Target, a peptidyl-prolyl cis-trans isomerase: MKKAIIATAKGEIELELFDKEAPNTVANFEKLATSGYYDGLIFHRVIPNFMIQGGCPDGTGCGGPGYHIDCEINSHKHGTGALSMAHAGKNTGGSQFFITHCPQRHLDGVHTVFGNVVKGQDVVDSIKMGDKMESVRVVDEA

Starting binder, a nanobody (VHH): QVQLVESGGGLVQAEGSLRLSCLVSGDIGDYYFMGWYRQAPGKQREFVARISKSGTINYADSVRGRFTISKDNSKKTLYLQMGSLQPEDTAVYYCRLGGEDSYWGQGTQVTVSS

Co-folded model of the target and the binder:
Amino acid sequence: MKKAIIATAKGEIELELFDKEAPNTVANFEKLATSGYYDGLIFHRVIPNFMIQGGCPDGTGCGGPGYHIDCEINSHKHGTGALSMAHAGKNTGGSQFFITHCPQRHLDGVHTVFGNVVKGQDVVDSIKMGDKMESVRVVDEA
Amino acid sequence: QVQLVESGGGLVQAEGSLRLSCLVSGDIGDYYFMGWYRQAPGKQREFVARISKSGTINYADSVRGRFTISKDNSKKTLYLQMGSLQPEDTAVYYCRLGGEDSYWGQGTQVTVSS
């Protein structure tokens, strides 16, 4: 099972990755994380009682890696701590992702859920706009 | 192919300044950012500063306001101007060209005495 570890000044967020249900989304996220793409990027959009969003290289919400990936809609729901792909419409995801504060079921079937928080929801809940990802690592659980 | 060579490290007293350089040789190709990382004895390598291909700059909170990253595309050189140096800034500093293929320099030692 693959896990992501997002390090912030407020603590670590540990997430299970759904590499069976969203294999291309997880592979893309792992590639970007391992290359250092997310190092130093901010959570540029934080909406109370909704989600935190990051992974834009310019911090504007308009940027990405220069390519898009297809949506991998699956049976995972936007519950508390869902890791989901941000996009500007079907099949326009790139590098941006969001993590929910609480259930957001209106997003089910619209965004690819590719992981879920297993530790550090309190860190997710404490993140404010402008807080940085110091690193993002992907590890296999032994 | 691509090589990164850091220079400008050394011994400096607290509150002093240093300017690090990273000369990039070879065909860079596509990349996401150029950046600086550092590793203090017994610690993990940590992010310091980056400048994206489009020019967007990000700093670690620990160095913001004291360090300035810049690049000179004509000289293929990335710089890190370090000011108000403190003993906790002591580390080996590494240049990185970040992309699908990441390249690292060999590192340059910065030692800040109290």
């Amino acid at each position: 099972m693959k896990k992501a570890i997002i390090a912030t000044a407020k603590g670590e967020i540990e997430l299970e990755l759904f590499d069976k249900e969203a294999p291309n989304t997880v592979a893309n996220f792992e590639k970007l994380a391992t290359s250092g793409y997310y190092d130093g990027l901010i959570f540029h959009r934080v909406i109370p009682n909704f989600m935190i969003q990051g992974g834009c290289p310019d911090g504007t919400g308009c940027g990405g890696p220069g390519y898009h990936i297809d949506c991998e809609i699956n049976s995972h729901k936007h519950g508390t701590g869902a890791l989901s792909m941000a996009h500007a419409g079907k099949n326009t995801g790139g590098s941006q992702f969001f993590i929910t504060h609480c259930p957001q079921r209106h997003l089910d079937g619209v965004h690819t859920v590719f992981g879920n928080v297993v530790k550090g929801q309190d860190v997710v809940d404490s993140i404010k706009m402008g807080d940085k990802m110091e690193s993002v690592r992907v590890v296999d659980e032994a | 192919q691509v090589q990164l060579v850091e220079s400008g490290g050394g011994l400096v007293q607290a509150e002093g300044s240093l300017r690090l350089s990273c000369l990039v040789s070879g065909d860079i190709g596509d990349y996401y950012f150029m950046g600086w990382y550092r590793q203090a004895p017994g610690k993990q390598r940590e992010f310091v500063a980056r400048i994206s291909k489009s020019g967007t700059i990000n700093y670690a909170d620990s160095v913001r306001g004291r360090f300035t990253i810049s690049k000179d595309n004509s000289k293929k050189t990335l710089y890190l101007q370090m000011g108000s140096l403190q003993p906790e800034d002591t580390a080996v500093y590494y240049c990185r060209l970040g992309g699908e293929d990441s390249y690292w320099g060999q590192g340059t030692q910065v030692t800040v005495s109290s």

The site on the target comprised helical residues (Lys31, Leu32, Thr34, Ser35), loop residues (Gly36 to Asp39, Pro57, Asp58, Tyr67) and strand residues (Gly40, Leu41, Lys132, Glu134). Numbering is sequential along each chain and follows no antibody scheme. All structures and binding outcomes described here were computed, and none was measured.

In the starting design, which was the first baseline, the binder's Tyr32 and Phe33 lay against the target's helix end and the adjoining loop. Binder Arg50 and Arg96 hydrogen-bonded to the backbone of this stretch, while binder Tyr37 and Phe47 rested on target Asp39. Salt bridges joined binder Arg96, Glu100 and Asp61 to target Asp39, Lys31 and Lys132, respectively. Every change below was made in the binder.

In round 1, Arg50→His + Asn58→Ser + Arg96→Glu was predicted to be strongly affinity-reducing. The variant could not be placed reliably on the target. In CDR2, Arg50 had hydrogen-bonded to the backbone of target Tyr37 and Asp39, and Asn58 to that of target Gly40. Shorter side chains may not have reached these partners, and Glu96 in CDR3 would have set a negative charge near target Asp39. The individual effects could not be separated.

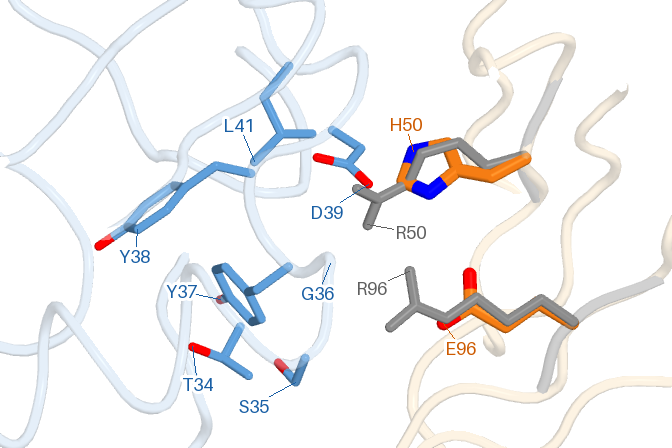
Arg50→His and Arg96→Glu overlaid on the baseline pose near target Thr34 to Asp39 and Leu41, with old side chains gray, new ones orange and target residues blue. Only one of the repeated predictions is pictured each time, with dashes for its possible hydrogen bonds; the description keeps to bonds found in a majority of the models.

Round 2 evaluated Ser52→Asp in CDR2, and the result was a looser predicted binder than the baseline. Ser52 had only grazed target Asp58, whereas Asp52 grazed target Pro57. Binder Asn58 also lost its hydrogen bond to the backbone of target Gly40, so a small shift of the loop may have been responsible.

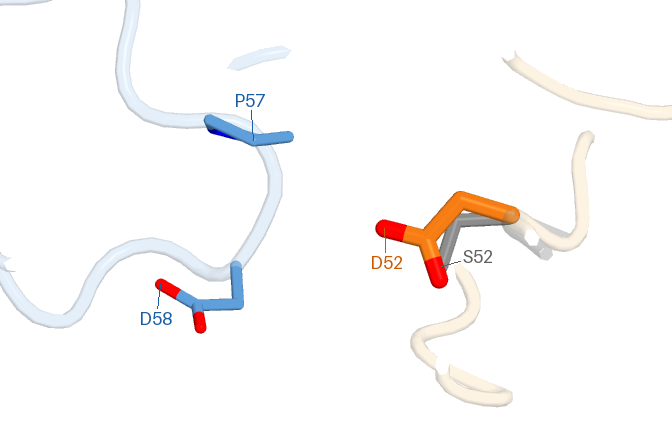
Ser52→Asp beside target Pro57 and Asp58.

The round 3 variant, Tyr59→Val + Gly99→Ala, was expected to bind more tightly and became the baseline. Position 59 in CDR2 had marginal contact with target Lys132 both before and after, as did position 99 in CDR3 with target Ser35. These contacts did not explain the gain, and neither change could be credited alone.

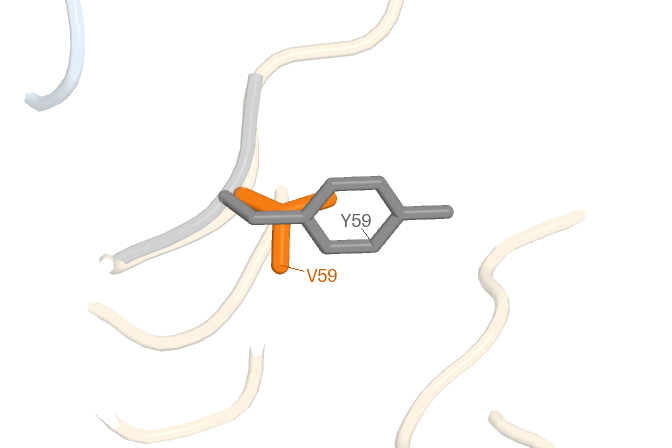
Tyr59→Val, with no target residue close enough to be drawn.

For round 4, the model estimated that Tyr32→Phe left binding about the same, and the baseline was kept. This CDR1 residue had packed against target Leu32, Ser35 and Tyr37, and phenylalanine retained the contacts with Leu32 and Tyr37. The aromatic ring therefore appeared to matter more than the hydroxyl.

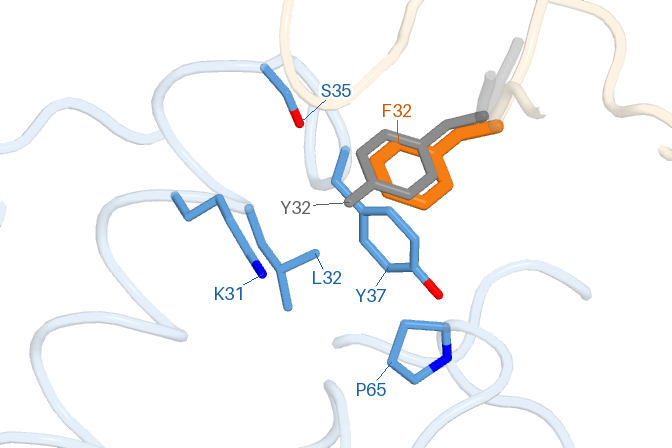
Tyr32→Phe among target Lys31, Leu32, Ser35, Tyr37 and Pro65.

In round 5, Arg50→Phe + Ala99→Asn was classed as sharply lowering predicted affinity. No dependable pose emerged. In the baseline, Arg50 hydrogen-bonded to the backbone of target Gly36, Tyr37 and Asp39, which a phenyl ring cannot do. That loss was a plausible cause, although a contribution from Asn99, at a position skimming target Ser35, could not be excluded.

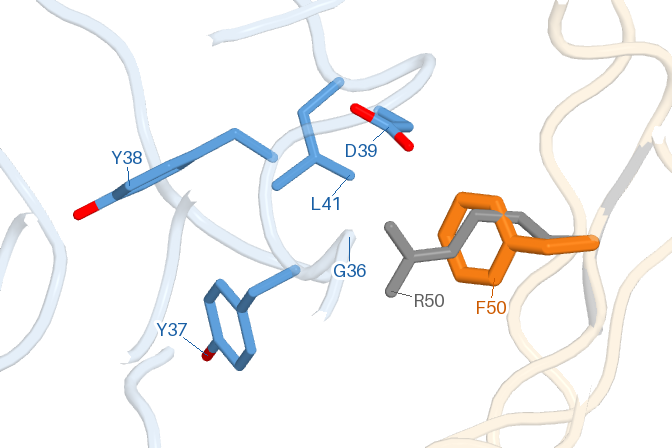
Arg50→Phe overlaid on the baseline pose near target Gly36 to Asp39 and Leu41.

Round 6 tested Phe33→Met + Thr56→Asn + Ala99→Met, which gave a far looser predicted binder. Its position on the target was unresolved. Phe33 in CDR1 had rested on target Gly36, Thr56 in CDR2 had packed against target Asp58, and Ala99 had lain at the edge of target Ser35. Flexible methionine may have been a poor substitute for the flat ring, but no change was isolated.

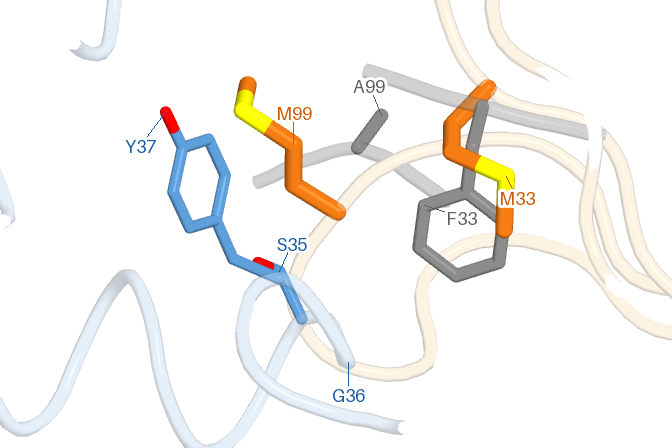
Phe33→Met and Ala99→Met overlaid on the baseline pose near target Ser35, Gly36 and Tyr37.

The Tyr32→His + Val59→Ile + Gly98→Asp variant of round 7 was expected to bind much less tightly. It yielded no trustworthy complex. Histidine offered a smaller, more polar ring to target Leu32 and Tyr37, while aspartate added bulk and charge in CDR3 close to target Ser35. Either could have been disruptive, and the effect of Ile59, at a position only brushing target Lys132, was unknown.

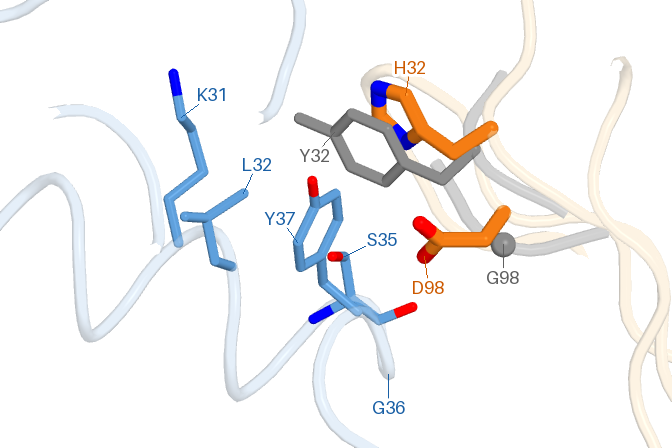
Tyr32→His and Gly98→Asp overlaid on the baseline pose near target Lys31, Leu32 and Ser35 to Tyr37.

In round 8, the model estimated that Thr56→Ile greatly diminished binding. Both side chains packed against target Asp58, so the contacts did not account for the size of the loss. One possibility is that a small hydroxyl-bearing residue suited the neighboring carboxylate better than a larger hydrocarbon did. Thr56 had hydrogen-bonded to it in the starting design, though not in this baseline.

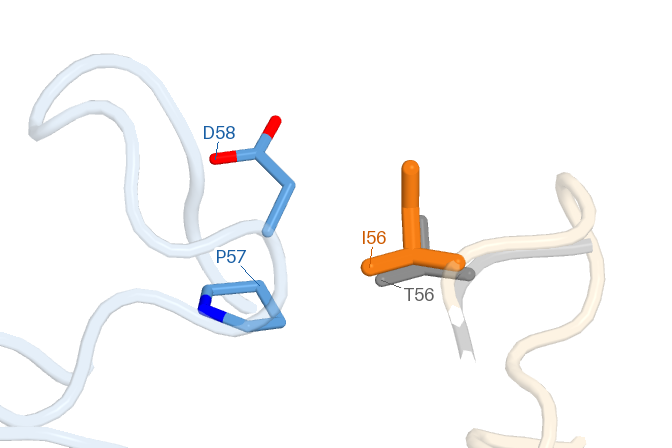
Thr56→Ile beside target Pro57 and Asp58.

Round 9 introduced Phe33→Arg, which was predicted to be strongly affinity-reducing. No reliable binding mode was found. Because glycine has no side chain, target Gly36 exposed a flat stretch of backbone on which the phenyl ring had lain. A flexible, charged arginine probably could not cover it in the same way.

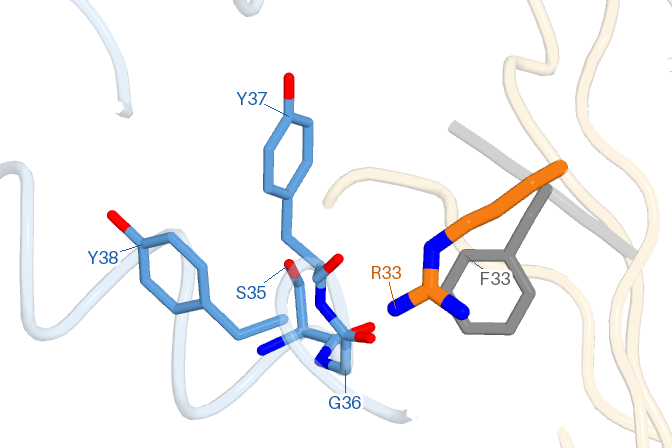
Phe33→Arg overlaid on the baseline pose near target Ser35 to Tyr38.

Round 10 evaluated Arg50→Lys, which gave a tighter predicted binder and was carried forward. Lysine preserved the hydrogen bonds to the backbone of target Gly36, Tyr37 and Asp39. Elsewhere, binder Asn58 and Ser102 lost their hydrogen bonds to the backbone of target Gly40 and Ser35, respectively. The gain thus did not come from added contacts, and the compact ammonium group may simply have fitted among the loop's carbonyl oxygens better than guanidinium.

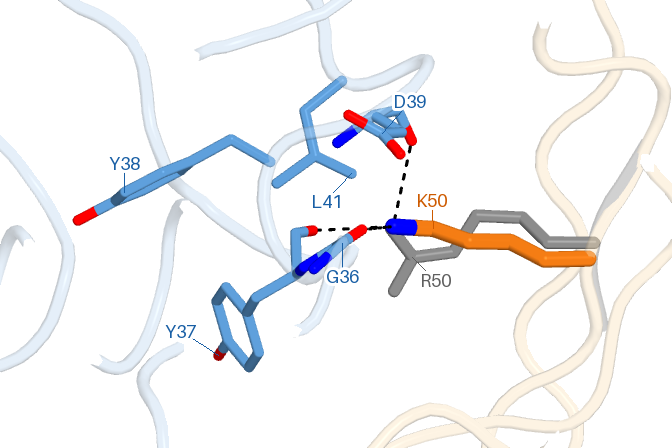
Arg50→Lys beside target Gly36 to Asp39 and Leu41.

The Arg96→Thr variant of round 11 was expected to bind less tightly than the new baseline. Arg96 had hydrogen-bonded to the backbone of target Thr34 and Ser35, packed against Ser35 and formed a salt bridge with target Asp39. Threonine, short and neutral, made no lasting contact. Binder Tyr37 also stopped packing against target Asp39, and a new contact between binder Phe33 and target Tyr37 evidently did not compensate.

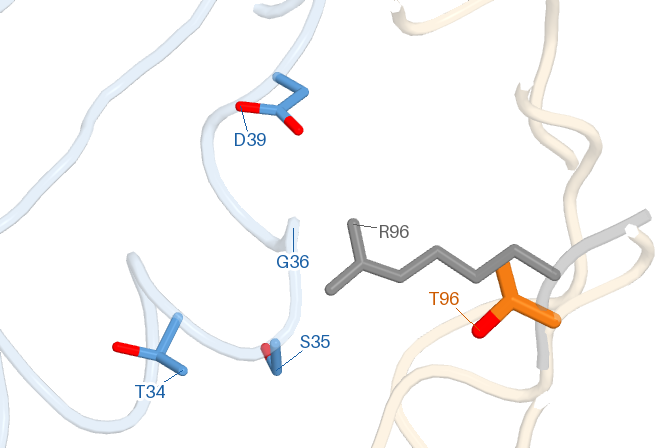
Arg96→Thr near target Thr34, Ser35, Gly36 and Asp39.

For round 12, the model estimated that Arg96→Trp greatly weakened binding. Tryptophan hydrogen-bonded to the backbone of target Ser35 and lay on Gly36, but the bond to Thr34 and the salt bridge to Asp39 were gone. Binder Phe33 moved off target Gly36 toward target Tyr37 and Pro57, and binder Ser52 gained a hydrogen bond to target Asp58. Binder Tyr32 and Asp61 no longer packed against target Ser35 and Lys132, respectively. The bulky indole appeared to displace its neighbors as well as remove the charge, which may explain why it fared worse than threonine.

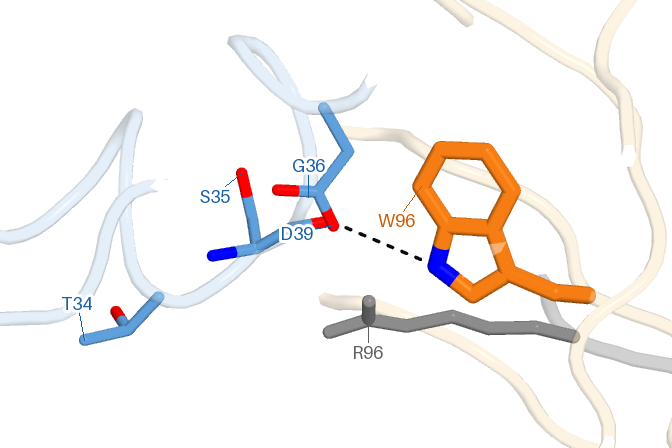
Arg96→Trp near target Thr34, Ser35, Gly36 and Asp39.

In round 13, Ser52→Asp + Ser54→Glu + Asp101→Glu was predicted to be affinity-enhancing and became the baseline. None of the original residues, in CDR2 or CDR3, had held a stable contact with the target, and afterward only Asp52 came lightly against target Pro57. The contacts left the improvement unexplained. Ser52→Asp alone had been unfavorable in round 2, so either its effect depended on context or the accompanying changes outweighed it.

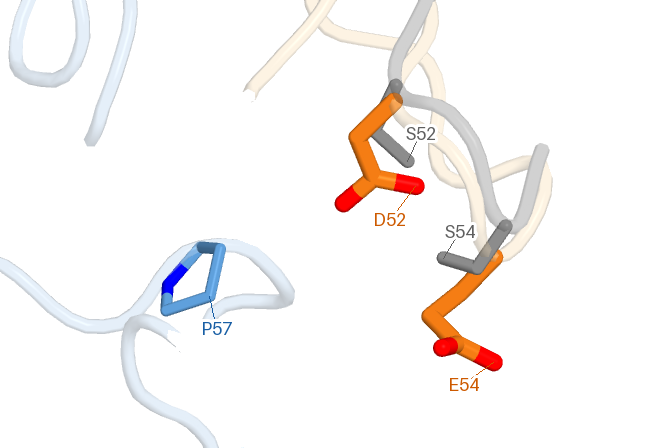
Ser52→Asp and Ser54→Glu near target Pro57.

Round 14 examined Phe33→Leu, and the outcome was a much looser predicted binder. Phenylalanine had covered target Ser35 and Gly36 in this baseline, whereas leucine reached only Gly36. Together with the arginine result, this suggested that the position needed a broad, flat ring and that hydrophobicity alone was insufficient.

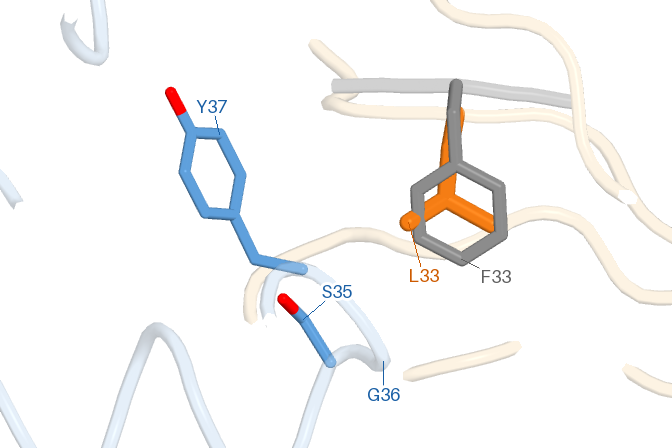
Phe33→Leu beside target Ser35, Gly36 and Tyr37.

The Ser102→Tyr variant of round 15 was expected to bind less tightly. Ser102 in CDR3 had made glancing contact with target Ser35, and tyrosine found no steady partner on the target. The larger side chain added nothing to the interface, although so small a difference in contacts did not clearly explain the decline.

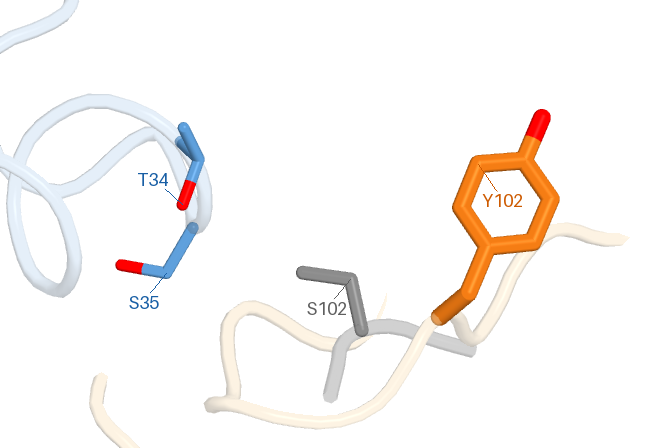
Ser102→Tyr near target Thr34 and Ser35.

In round 16, the model estimated that Phe33→Arg + Asp52→Ser + Gly98→Ala severely diminished binding. The variant had no convincing pose. It lacked the ring that covered target Ser35 and Gly36, while positions 52 and 98 had been only peripheral to target Pro57 and Ser35. Phe33→Arg alone had produced a similar result in round 9, making it the likeliest cause.

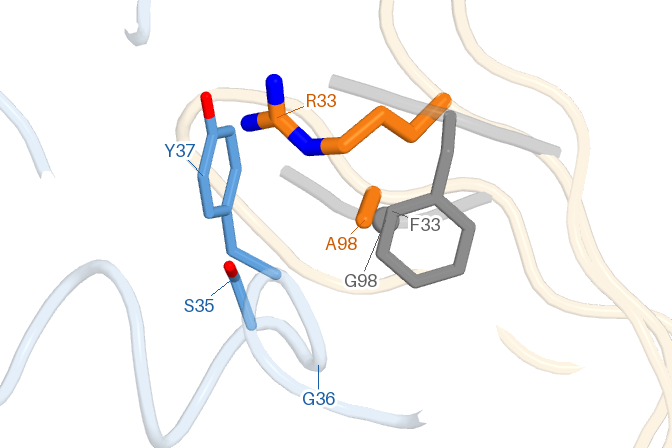
Phe33→Arg and Gly98→Ala overlaid on the baseline pose near target Ser35, Gly36 and Tyr37.

Round 17 combined Tyr32→Arg + Arg96→Pro, a pair predicted to be strongly affinity-reducing. The complex could not be modelled with confidence. Arginine replaced the ring that had packed against target Leu32, Ser35 and Tyr37, and proline could supply neither the hydrogen bonds to the helix end nor the salt bridge to target Asp39. Proline may also have distorted CDR3, but the share of each change was unknown.

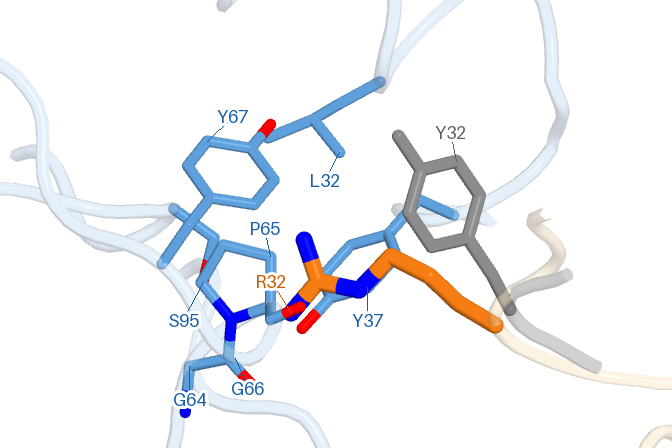
Tyr32→Arg overlaid on the baseline pose near target Leu32, Tyr37, Gly64 to Tyr67 and Ser95.

Round 18 evaluated Tyr32→Phe + Thr56→Pro + Glu100→Arg, which gave a far looser predicted binder. Phe32 kept the earlier packing and also met target Lys31, and Pro56 lay against target Pro57 as well as Asp58, while binder Asn58 lost its packing on target Gly40. In CDR3, the salt bridge from Glu100 to target Lys31 gave way to adjacent positive charges. Since Tyr32→Phe had been neutral in round 4, this repulsion or the loss of Thr56 was the more probable cause.

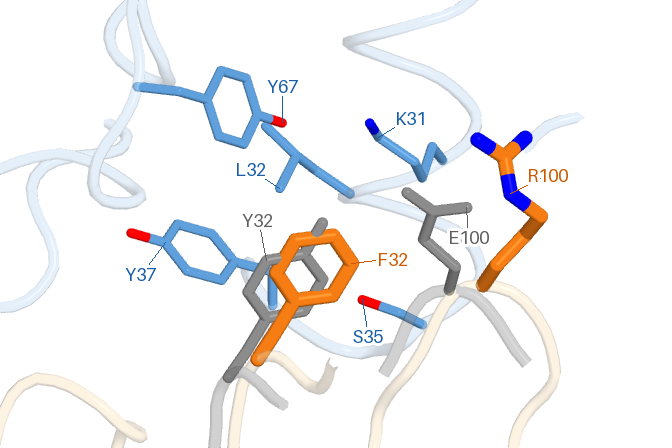
Tyr32→Phe and Glu100→Arg among target Lys31, Leu32, Ser35, Tyr37 and Tyr67.

The best design overall was that of round 13, which carried Arg50→Lys + Ser52→Asp + Ser54→Glu + Tyr59→Val + Gly99→Ala + Asp101→Glu. It was predicted to bind far more tightly than the starting design, with a confidently modelled interface.

Final binder: QVQLVESGGGLVQAEGSLRLSCLVSGDIGDYYFMGWYRQAPGKQREFVAKIDKEGTINVADSVRGRFTISKDNSKKTLYLQMGSLQPEDTAVYYCRLGAEESYWGQGTQVTVSS

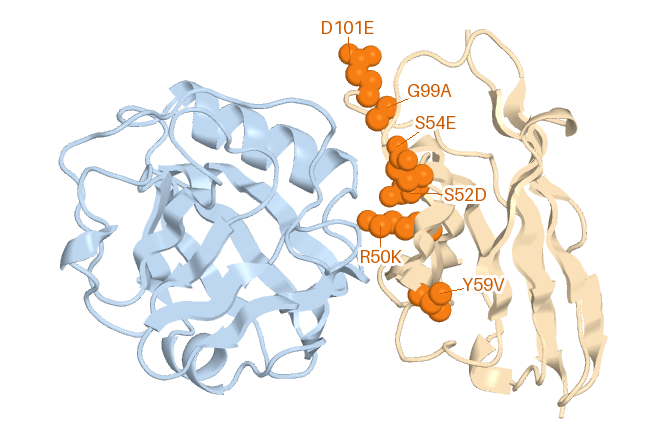
The whole final complex, with the target pale blue, the binder pale orange and side chains that differ from the start as orange spheres.

Taken together, the predictions favored a binder that engaged the exposed backbone from target Thr34 to Asp39 with long, positively charged side chains. Lysine was preferred over arginine at binder position 50, where it bonded to target Gly36, Tyr37 and Asp39. Arginine was preferred at position 96, where it linked the helix end to the carboxylate of target Asp39. The predictions also favored aromatic rings alongside these charges: phenylalanine at 33 over target Ser35 and Gly36, and tyrosine or phenylalanine at 32 against target Leu32 and Tyr37. Binder Tyr37 and Phe47, which were never varied, completed the packing around target Asp39 and Gly40.

At the edges, the favored design kept a small polar Thr56 against target Asp58, with acidic Glu100 and Asp61 facing target Lys31 and Lys132, although neither acid was tested alone. Binder Asn58 and the backbone of Val59 added hydrogen bonds to target Pro57 and Lys132, respectively. The predictions argued against non-aromatic residues at 33, uncharged residues at 96, isoleucine at 56 and tyrosine at 102. On the weaker evidence of combined changes, they also disfavored histidine or arginine at 32, rings at 50 and a positive charge facing target Lys31. The predicted gains came from a conservative exchange in the core and from changes at the rim, all of which left the central contacts in place.